Q: An arginine followed by two prolines marks a loop in the site on our target, a SnoaL-like protein from Alcaligenaceae. The binder is a 90-residue minibinder.

The target sequence is: MPQHLNSRHDAALRECESIALQFMAHFDARNYEEAAKLFAPDGIWHRADISIRGREDFLKHMGARPPGIFVRHVITNLLARRTDQETIRVDSYVTVYRHDFAGDPVLPATLHSPDVVGRYTDVFRQVGGNWLLQEKSVSIDFKR

The starting binder is: MKFSSSSEKKLYKLISKYAEEKLKDSEVRGIYLKIDGKSGEYRLKLVFKKKDEISLFESKISKEDYELLKDFINSEEGQELMRKLFKKDY

A model of the two together, with the target as the first chain:
Amino acid sequence: MPQHLNSRHDAALRECESIALQFMAHFDARNYEEAAKLFAPDGIWHRADISIRGREDFLKHMGARPPGIFVRHVITNLLARRTDQETIRVDSYVTVYRHDFAGDPVLPATLHSPDVVGRYTDVFRQVGGNWLLQEKSVSIDFKR
Amino acid sequence: MKFSSSSEKKLYKLISKYAEEKLKDSEVRGIYLKIDGKSGEYRLKLVFKKKDEISLFESKISKEDYELLKDFINSEEGQELMRKLFKKDY
């Protein structure tokens, strides 16, 4: 009976959904070191414009971000499933809101229409007892 | 320098007084305004790209021009321009 691979009681499914949320929360908070630790060392983020390959490459790209960019990745409709003993896939929707501040942020920011509404496919692998993001990919459904 | 939109022309007109030499051969990739905590001076910071080289430019700016740039960046037109000037985050 193969039913246990995708059991609703599989704690790793909830853990990977939580990691997907944590990554975007850290990214939005500019906690880049913490966000990088959620990737596998050679993990890949296939963004809409470029692919970021590995933790070191991630931190280099984040160091170049202007401090005035204010962004929120609203993650919804998370659905995890185990694809084998060491691999979990999390699908989700992402809605990206953005405002560019000229200087220090002053909240609340002006609300604009979202930059995109899309889908993330997050592939997690278990390495040394830890679930790490091995690959993150986006598909754009709506664009500003 | 070629401008792809009227919003780029407006931005360059506002900053040309301060960054004329850099604007001759470099593209603007970021804008920051600040008030220096020690001196109280209004400051303009620009991120420039020339080929594969990124550089930071900084200049003292008048209060009047500081407010004009701040208002432009906060406008709908300015927000669309900022999206063109920087990488996607998704």

A: The structures here are modeled, and every effect on binding is predicted from them rather than measured. All mutations are in the binder.

Q: Binder Leu33 hydrogen-bonds backbone to backbone with target Ala102, which Lys70 grazes, while Arg83 bonds to target Asp115 and Arg98. How would you describe the impact of leucine 33 to glutamate, lysine 70 to leucine and arginine 83 to leucine?

A: Strongly negative, most likely. No reliable bound arrangement emerges. Losing the Asp115 salt bridge may contribute, but the mutations cannot be separated.

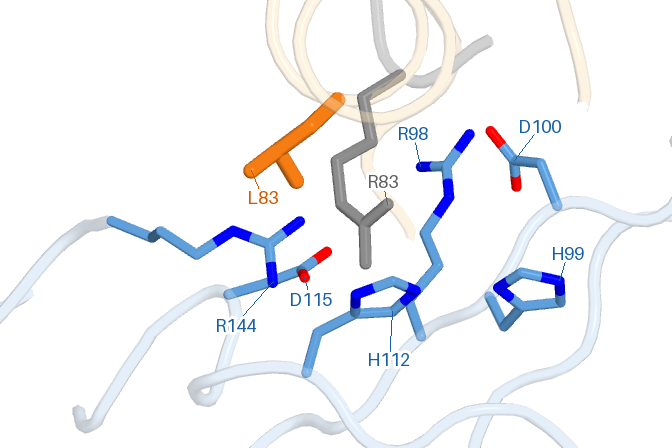
Arginine 83 to leucine near target Arg98, Asp115 and Arg144, with the old side chain gray, the new orange and target residues blue. Each close-up shows one of several predicted models, with close polar atoms joined by dashes; the text goes by what most predictions agree on, which may be fewer bonds.

Q: Binder Gln79, on the third helix, hydrogen-bonds to target His99 and Asp100, and Lys88's backbone to target Arg47 and Asp49. Is binding preserved, improved or reduced following glutamine 79 to histidine and lysine 88 to glutamine?

A: Greatly reduced, the prediction says, with the binder's placement uncertain. Histidine may fail to reproduce the glutamine amide's bonds, though either mutation could be responsible.

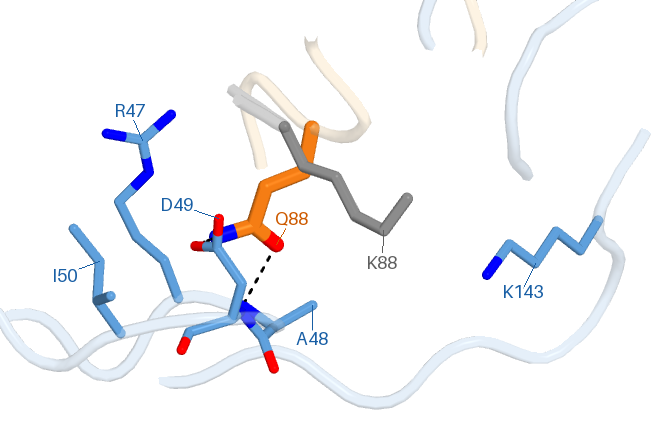
Lysine 88 to glutamine near target Arg47, Asp49 and Lys143.

Q: Binder Ile73, on the second helix, rests against target Ala102. What happens with isoleucine 73 to threonine plus glutamine 79 to phenylalanine, replacing that same amide?

A: Predicted binding drops sharply, again without a dependable arrangement. Phenylalanine cannot supply glutamine's hydrogen bonds and threonine offers less nonpolar surface, so both may matter. The start remains the working design.

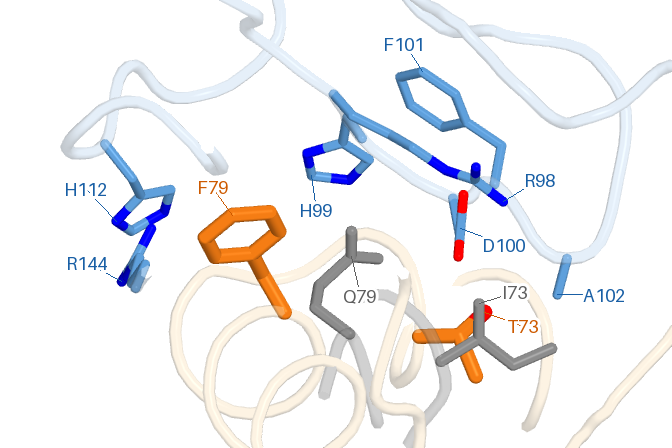
Glutamine 79 to phenylalanine and isoleucine 73 to threonine near target His99, Asp100 and Ala102.

Q: Binder Tyr32, on the first strand, touches target Pro67, and Lys87 in the tail hydrogen-bonds to target His61. Would tyrosine 32 to tryptophan with lysine 87 to methionine hurt binding?

A: No, the pair is predicted to help, and both join the working design. Trp32 covers target Pro66 and Pro67, while Met87 lies against target Arg65 and bonds through its backbone to Arg98. Broader nonpolar contact plausibly suits this proline-rich loop.

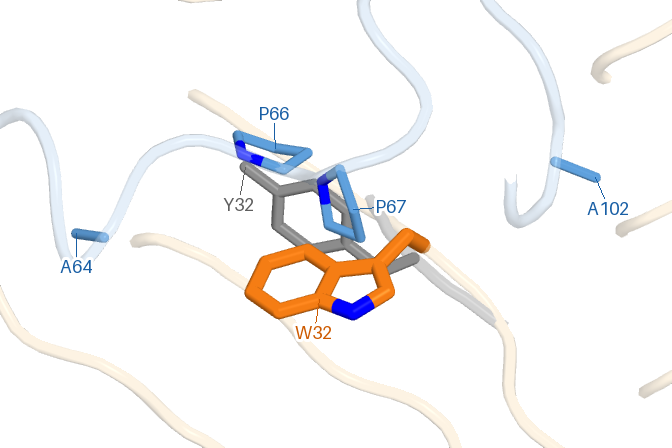
Tyrosine 32 to tryptophan near target Pro66 and Pro67, with the old binder superimposed on the new pose.

Q: Binder Arg29, also on the first strand, has no lasting target contact. What is the impact of arginine 29 to tyrosine?

A: Positive, by prediction, and it is kept. Tyr29 hydrogen-bonds to target Asp49 and leans on Asp49 and Ile50. A rigid ring with a polar tip probably suits these acidic and nonpolar neighbors.

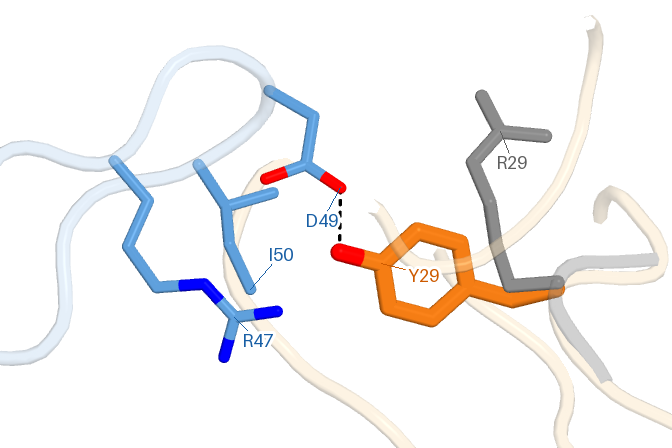
Arginine 29 to tyrosine near target Asp49 and Ile50.

Q: Binder Lys49 and Asp52 touch target Ile50, and Asn74 skims target Ala102. Is binding preserved, improved or reduced after lysine 49 to serine, aspartate 52 to leucine and asparagine 74 to phenylalanine?

A: Heavily reduced in the model. Phe74 reaches target Phe101, but Ser49 loses steady contact and Leu52 only brushes the target. Loosening around Ile50 may outweigh the gain.

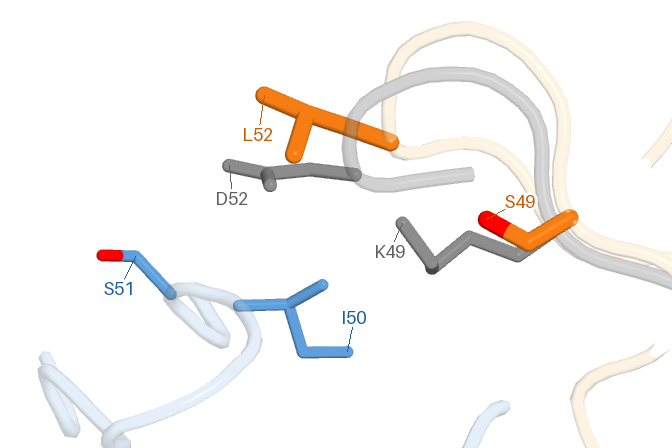
Aspartate 52 to leucine and lysine 49 to serine near target Ile50 and Ser51.

Q: On the binder's second and third strands, Val47 meets target Ala64 and Pro66, and Ile54 meets target His61. What happens in the mutant with valine 47 to serine and isoleucine 54 to valine?

A: Binding is expected to go up, and both carry forward. Ser47 hydrogen-bonds to target Ala64's backbone, Val54 nestles against target Lys60, His61 and Ala64, and binder Asp52 gains bonds to target Ser51 and Arg53. Smaller side chains may let the sheet settle closer.

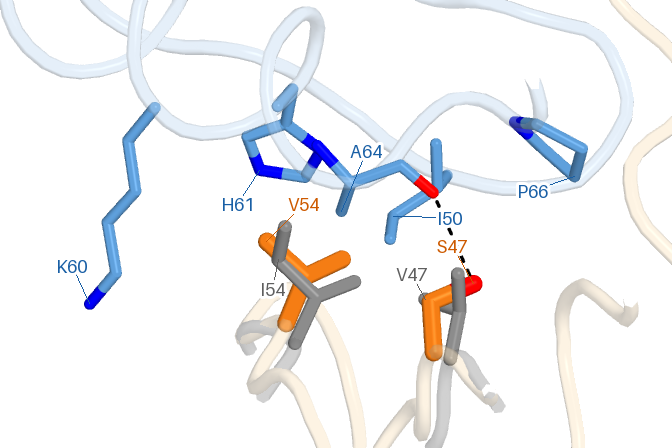
Isoleucine 54 to valine and valine 47 to serine near target Lys60, His61 and Ala64.

Q: Binder Tyr29 and Lys49 now hydrogen-bond to target Asp49, and Arg83 pairs with target Asp115. Would tyrosine 29 to phenylalanine, lysine 49 to valine and arginine 83 to isoleucine hurt?

A: Yes, they're predicted to hurt badly. Those polar interactions vanish, as do binder Asp52's links to target Ser51 and Arg53. The remaining packing apparently cannot compensate, though no single mutation can be blamed.

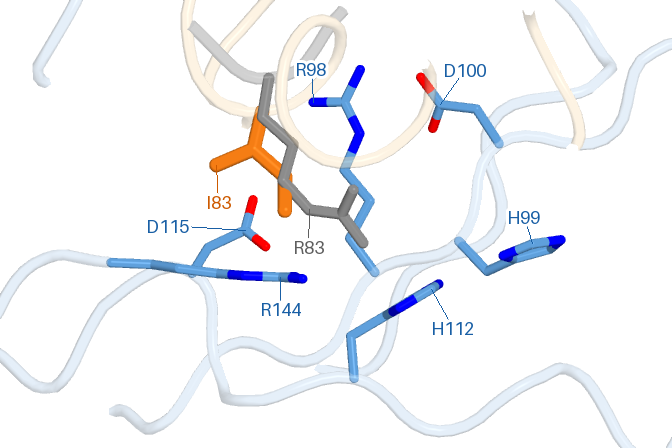
Arginine 83 to isoleucine near target Arg98, Asp115 and Arg144.

Q: Binder Leu56, on the third strand, covers target Gly63 and Ala64. How would you describe the impact of leucine 56 to valine?

A: Negligible, most likely, so leucine stays. Valine still reaches Ala64, which may be all this position needs.

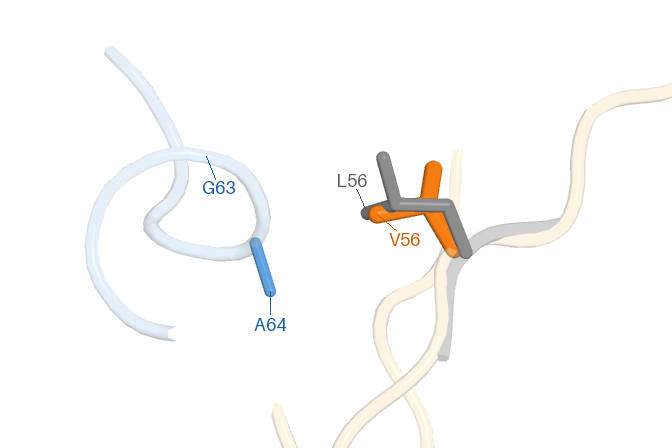
Leucine 56 to valine near target Gly63 and Ala64.

Q: Binder Tyr29 sits against target Asp49 and Ile50. Is binding preserved, improved or reduced following tyrosine 29 to histidine?

A: Preserved, as modeled, and tyrosine stays. Histidine only grazes those residues, so contacts don't readily explain this. Perhaps another polar aromatic ring is enough.

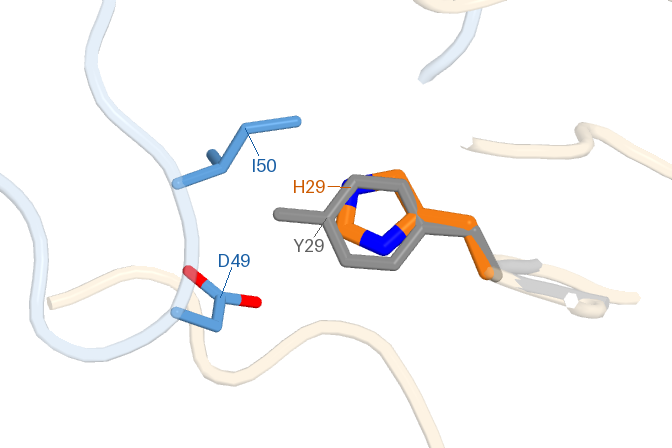
Tyrosine 29 to histidine near target Asp49 and Ile50.

Q: Binder Ile31 skims target Pro66, and Leu56 still covers target Gly63 and Ala64. What happens with isoleucine 31 to leucine plus leucine 56 to valine?

A: Predicted binding stays put, and neither is adopted. Leu31 remains marginal to the interface and Val56 retains Ala64, consistent with conservative swaps.

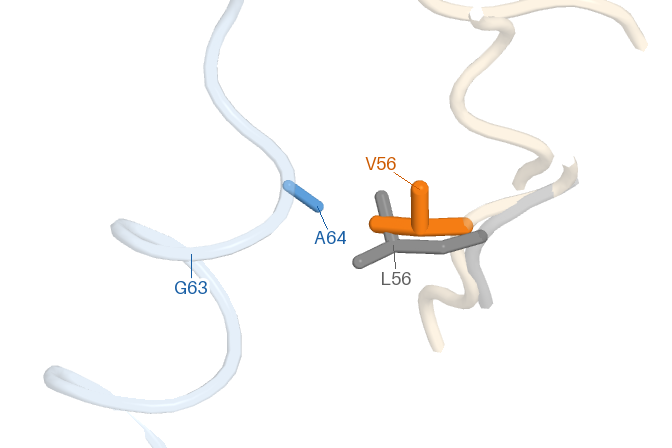
Leucine 56 to valine beside target Gly63 and Ala64.

Q: Binder Met87 now lies along target Arg65, Pro66 and Ile69. Would methionine 87 to tryptophan hurt?

A: No, no real effect is predicted, and methionine stays. The larger ring adds target His61 and Ala64, but binder Arg83 loses its bond to target Arg98, and some packing elsewhere goes. Gains and losses may cancel.

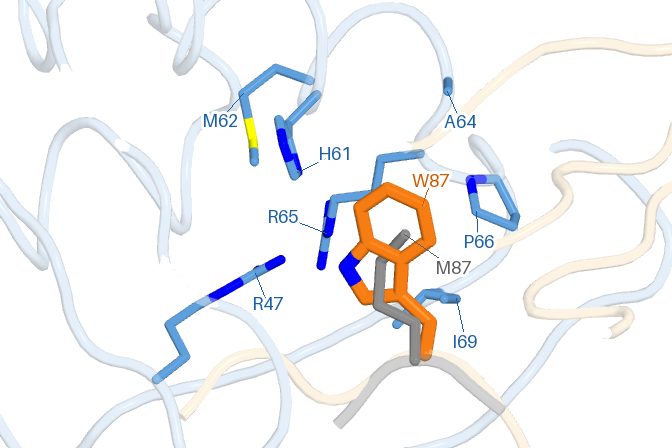
Methionine 87 to tryptophan near target His61, Arg65, Pro66 and Ile69.

Q: The binder's terminal Tyr90 sits among target Ala48, Val96, Val116 and Ile140. What is the impact of tyrosine 90 to phenylalanine together with methionine 87 to tryptophan?

A: Probably negligible, leaving the working design unchanged. Trp87 spreads as before, while Phe90 occupies the same pocket, its backbone bonding to Ala48's. The hydroxyl seems dispensable among these nonpolar residues.

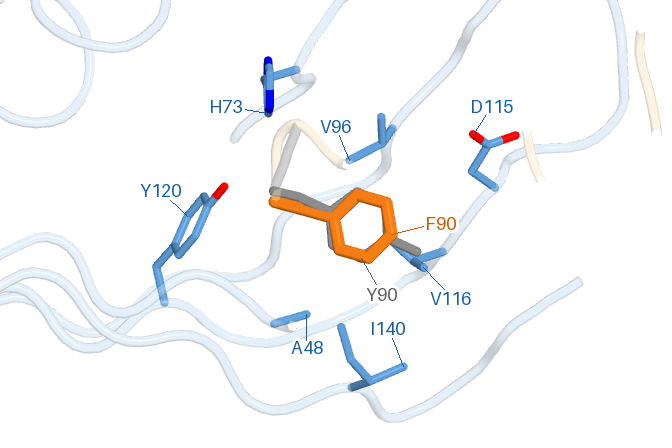
Tyrosine 90 to phenylalanine near target Ala48, Val96, Val116 and Ile140.

Q: Returning to binder Tyr29 and its hydrogen bond to target Asp49, is binding preserved, improved or reduced after tyrosine 29 to arginine?

A: Sharply reduced, by prediction. Arginine finds no stable partner, and binder Asp52 loses hold of target Ile50 and Ser51. A flexible positive side chain appears a poor substitute for the ring, even near an aspartate.

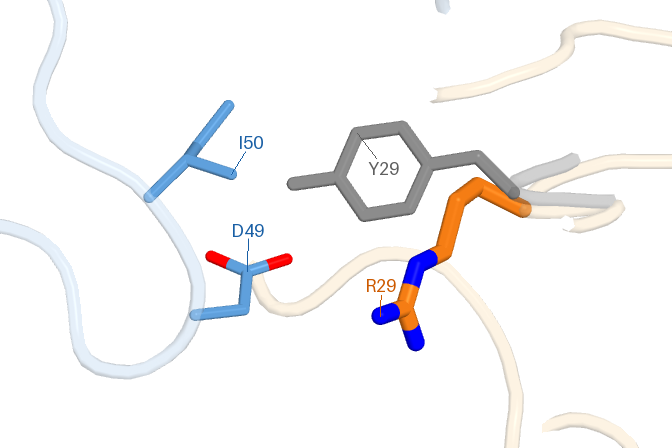
Tyrosine 29 to arginine near target Asp49 and Ile50.

Q: Binder Leu23, on the first helix, has no steady target contact, Ile31 grazes target Pro66, and Glu80 forms a salt bridge with target Arg144. What happens with leucine 23 to isoleucine, isoleucine 31 to leucine and glutamate 80 to tyrosine?

A: Predicted binding goes up, and all three enter the working design. Their own contacts don't explain it, since the salt bridge disappears and none gains a partner. Elsewhere, binder Trp32 reaches target Ala64 and the tail gains backbone bonds to target Arg47 and Arg98, suggesting an indirect effect.

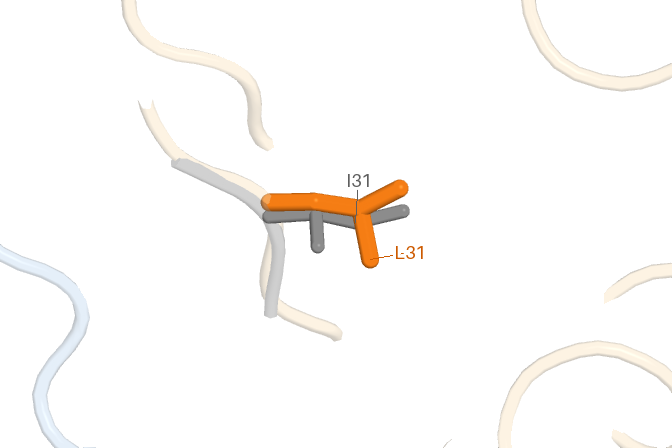
Isoleucine 31 to leucine, with no target residue near enough to draw.

Q: Binder Trp32 covers target Ala64, Pro66 and Pro67, Lys49 touches target Asp49 and Ile50, and Tyr90 occupies the nonpolar pocket. Would tryptophan 32 to tyrosine, lysine 49 to arginine and tyrosine 90 to tryptophan hurt?

A: Yes, they're predicted to hurt. Trp90 keeps the pocket, but Arg49 loses Ile50, and Tyr32 gives up Ala64 and Pro66 while bonding to target Asp104. The lost packing may be the cost, though the mutations aren't isolated.

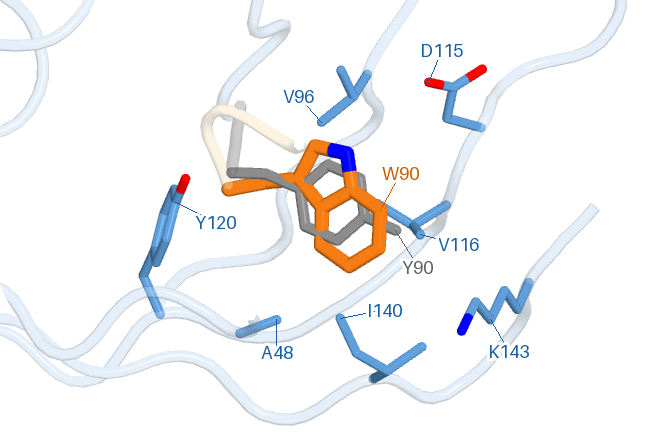
Tyrosine 90 to tryptophan near target Ala48, Val96, Val116 and Ile140.

Q: Binder Asp52, in a loop, bonds to target Ser51 and Arg53, while Met87 touches target Arg65 and Pro66. How would you describe the impact of aspartate 52 to leucine with methionine 87 to proline?

A: Very negative, most likely. Leu52 forfeits those bonds, Pro87 trades Arg65 for target Ile69, and binder Tyr29 loses its packing. Removing the charge and constraining the tail could each contribute.

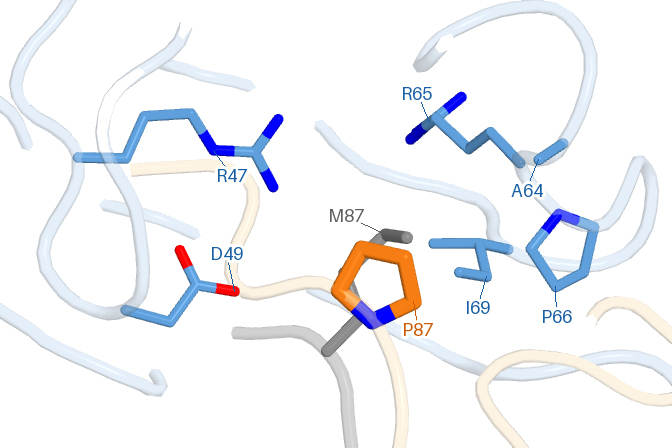
Methionine 87 to proline near target Arg65, Pro66 and Ile69.

Q: Binder Tyr29 bonds to target Asp49, and Glu53 pairs with target Lys60 near the like-charged Asp57. Is binding preserved, improved or reduced following tyrosine 29 to isoleucine and glutamate 53 to asparagine?

A: Reduced, in the prediction. Ile29 makes no lasting contact, and Asn53 merely brushes target Ile50. Losing the ring and salt bridge may outweigh any relief from repulsion.

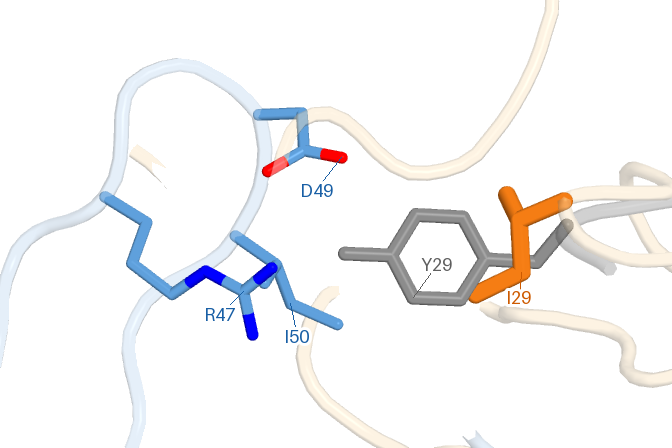
Tyrosine 29 to isoleucine near target Arg47, Asp49 and Ile50.

Q: Which design comes out best overall?

A: The working design, predicted to bind far better than the start. It carries leucine 23 to isoleucine, arginine 29 to tyrosine, isoleucine 31 to leucine, tyrosine 32 to tryptophan, valine 47 to serine, isoleucine 54 to valine, glutamate 80 to tyrosine and lysine 87 to methionine.

Its sequence is: MKFSSSSEKKLYKLISKYAEEKIKDSEVYGLWLKIDGKSGEYRLKLSFKKKDEVSLFESKISKEDYELLKDFINSEEGQYLMRKLFMKDY

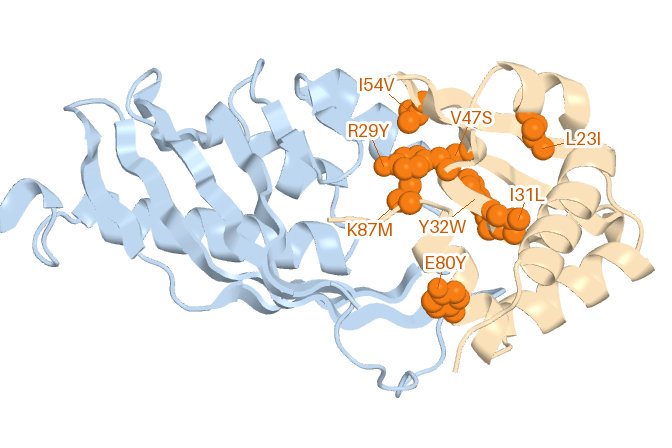
The final complex, with the target pale blue, the binder pale orange and side chains that differ from the start as orange spheres.

Q: So what does this target want from a binder?

A: The predictions most directly favor a polar aromatic, tyrosine or histidine, at binder position 29, beside target Asp49 and Ile50. Around the target's proline loop and the helix before it, they favor binder Trp32 with Met87, and small Ser47 with Val54, each supported as a pair. Position 87 also accepts tryptophan, and 56 valine. In the tail, binder Asp89 pairs with target Arg47 and Arg65, though it is never varied, and tyrosine or phenylalanine at 90 suits the nonpolar pocket.

They also favor keeping the binder's polar links: Lys49 to target Asp49, Asp52 to target Arg53, Gln79 to target His99 and Asp100, and Arg83 to target Asp115. That evidence comes from combined mutations, so each link's share is uncertain. What they disfavor is replacing those residues with nonpolar ones, or putting arginine at binder position 29.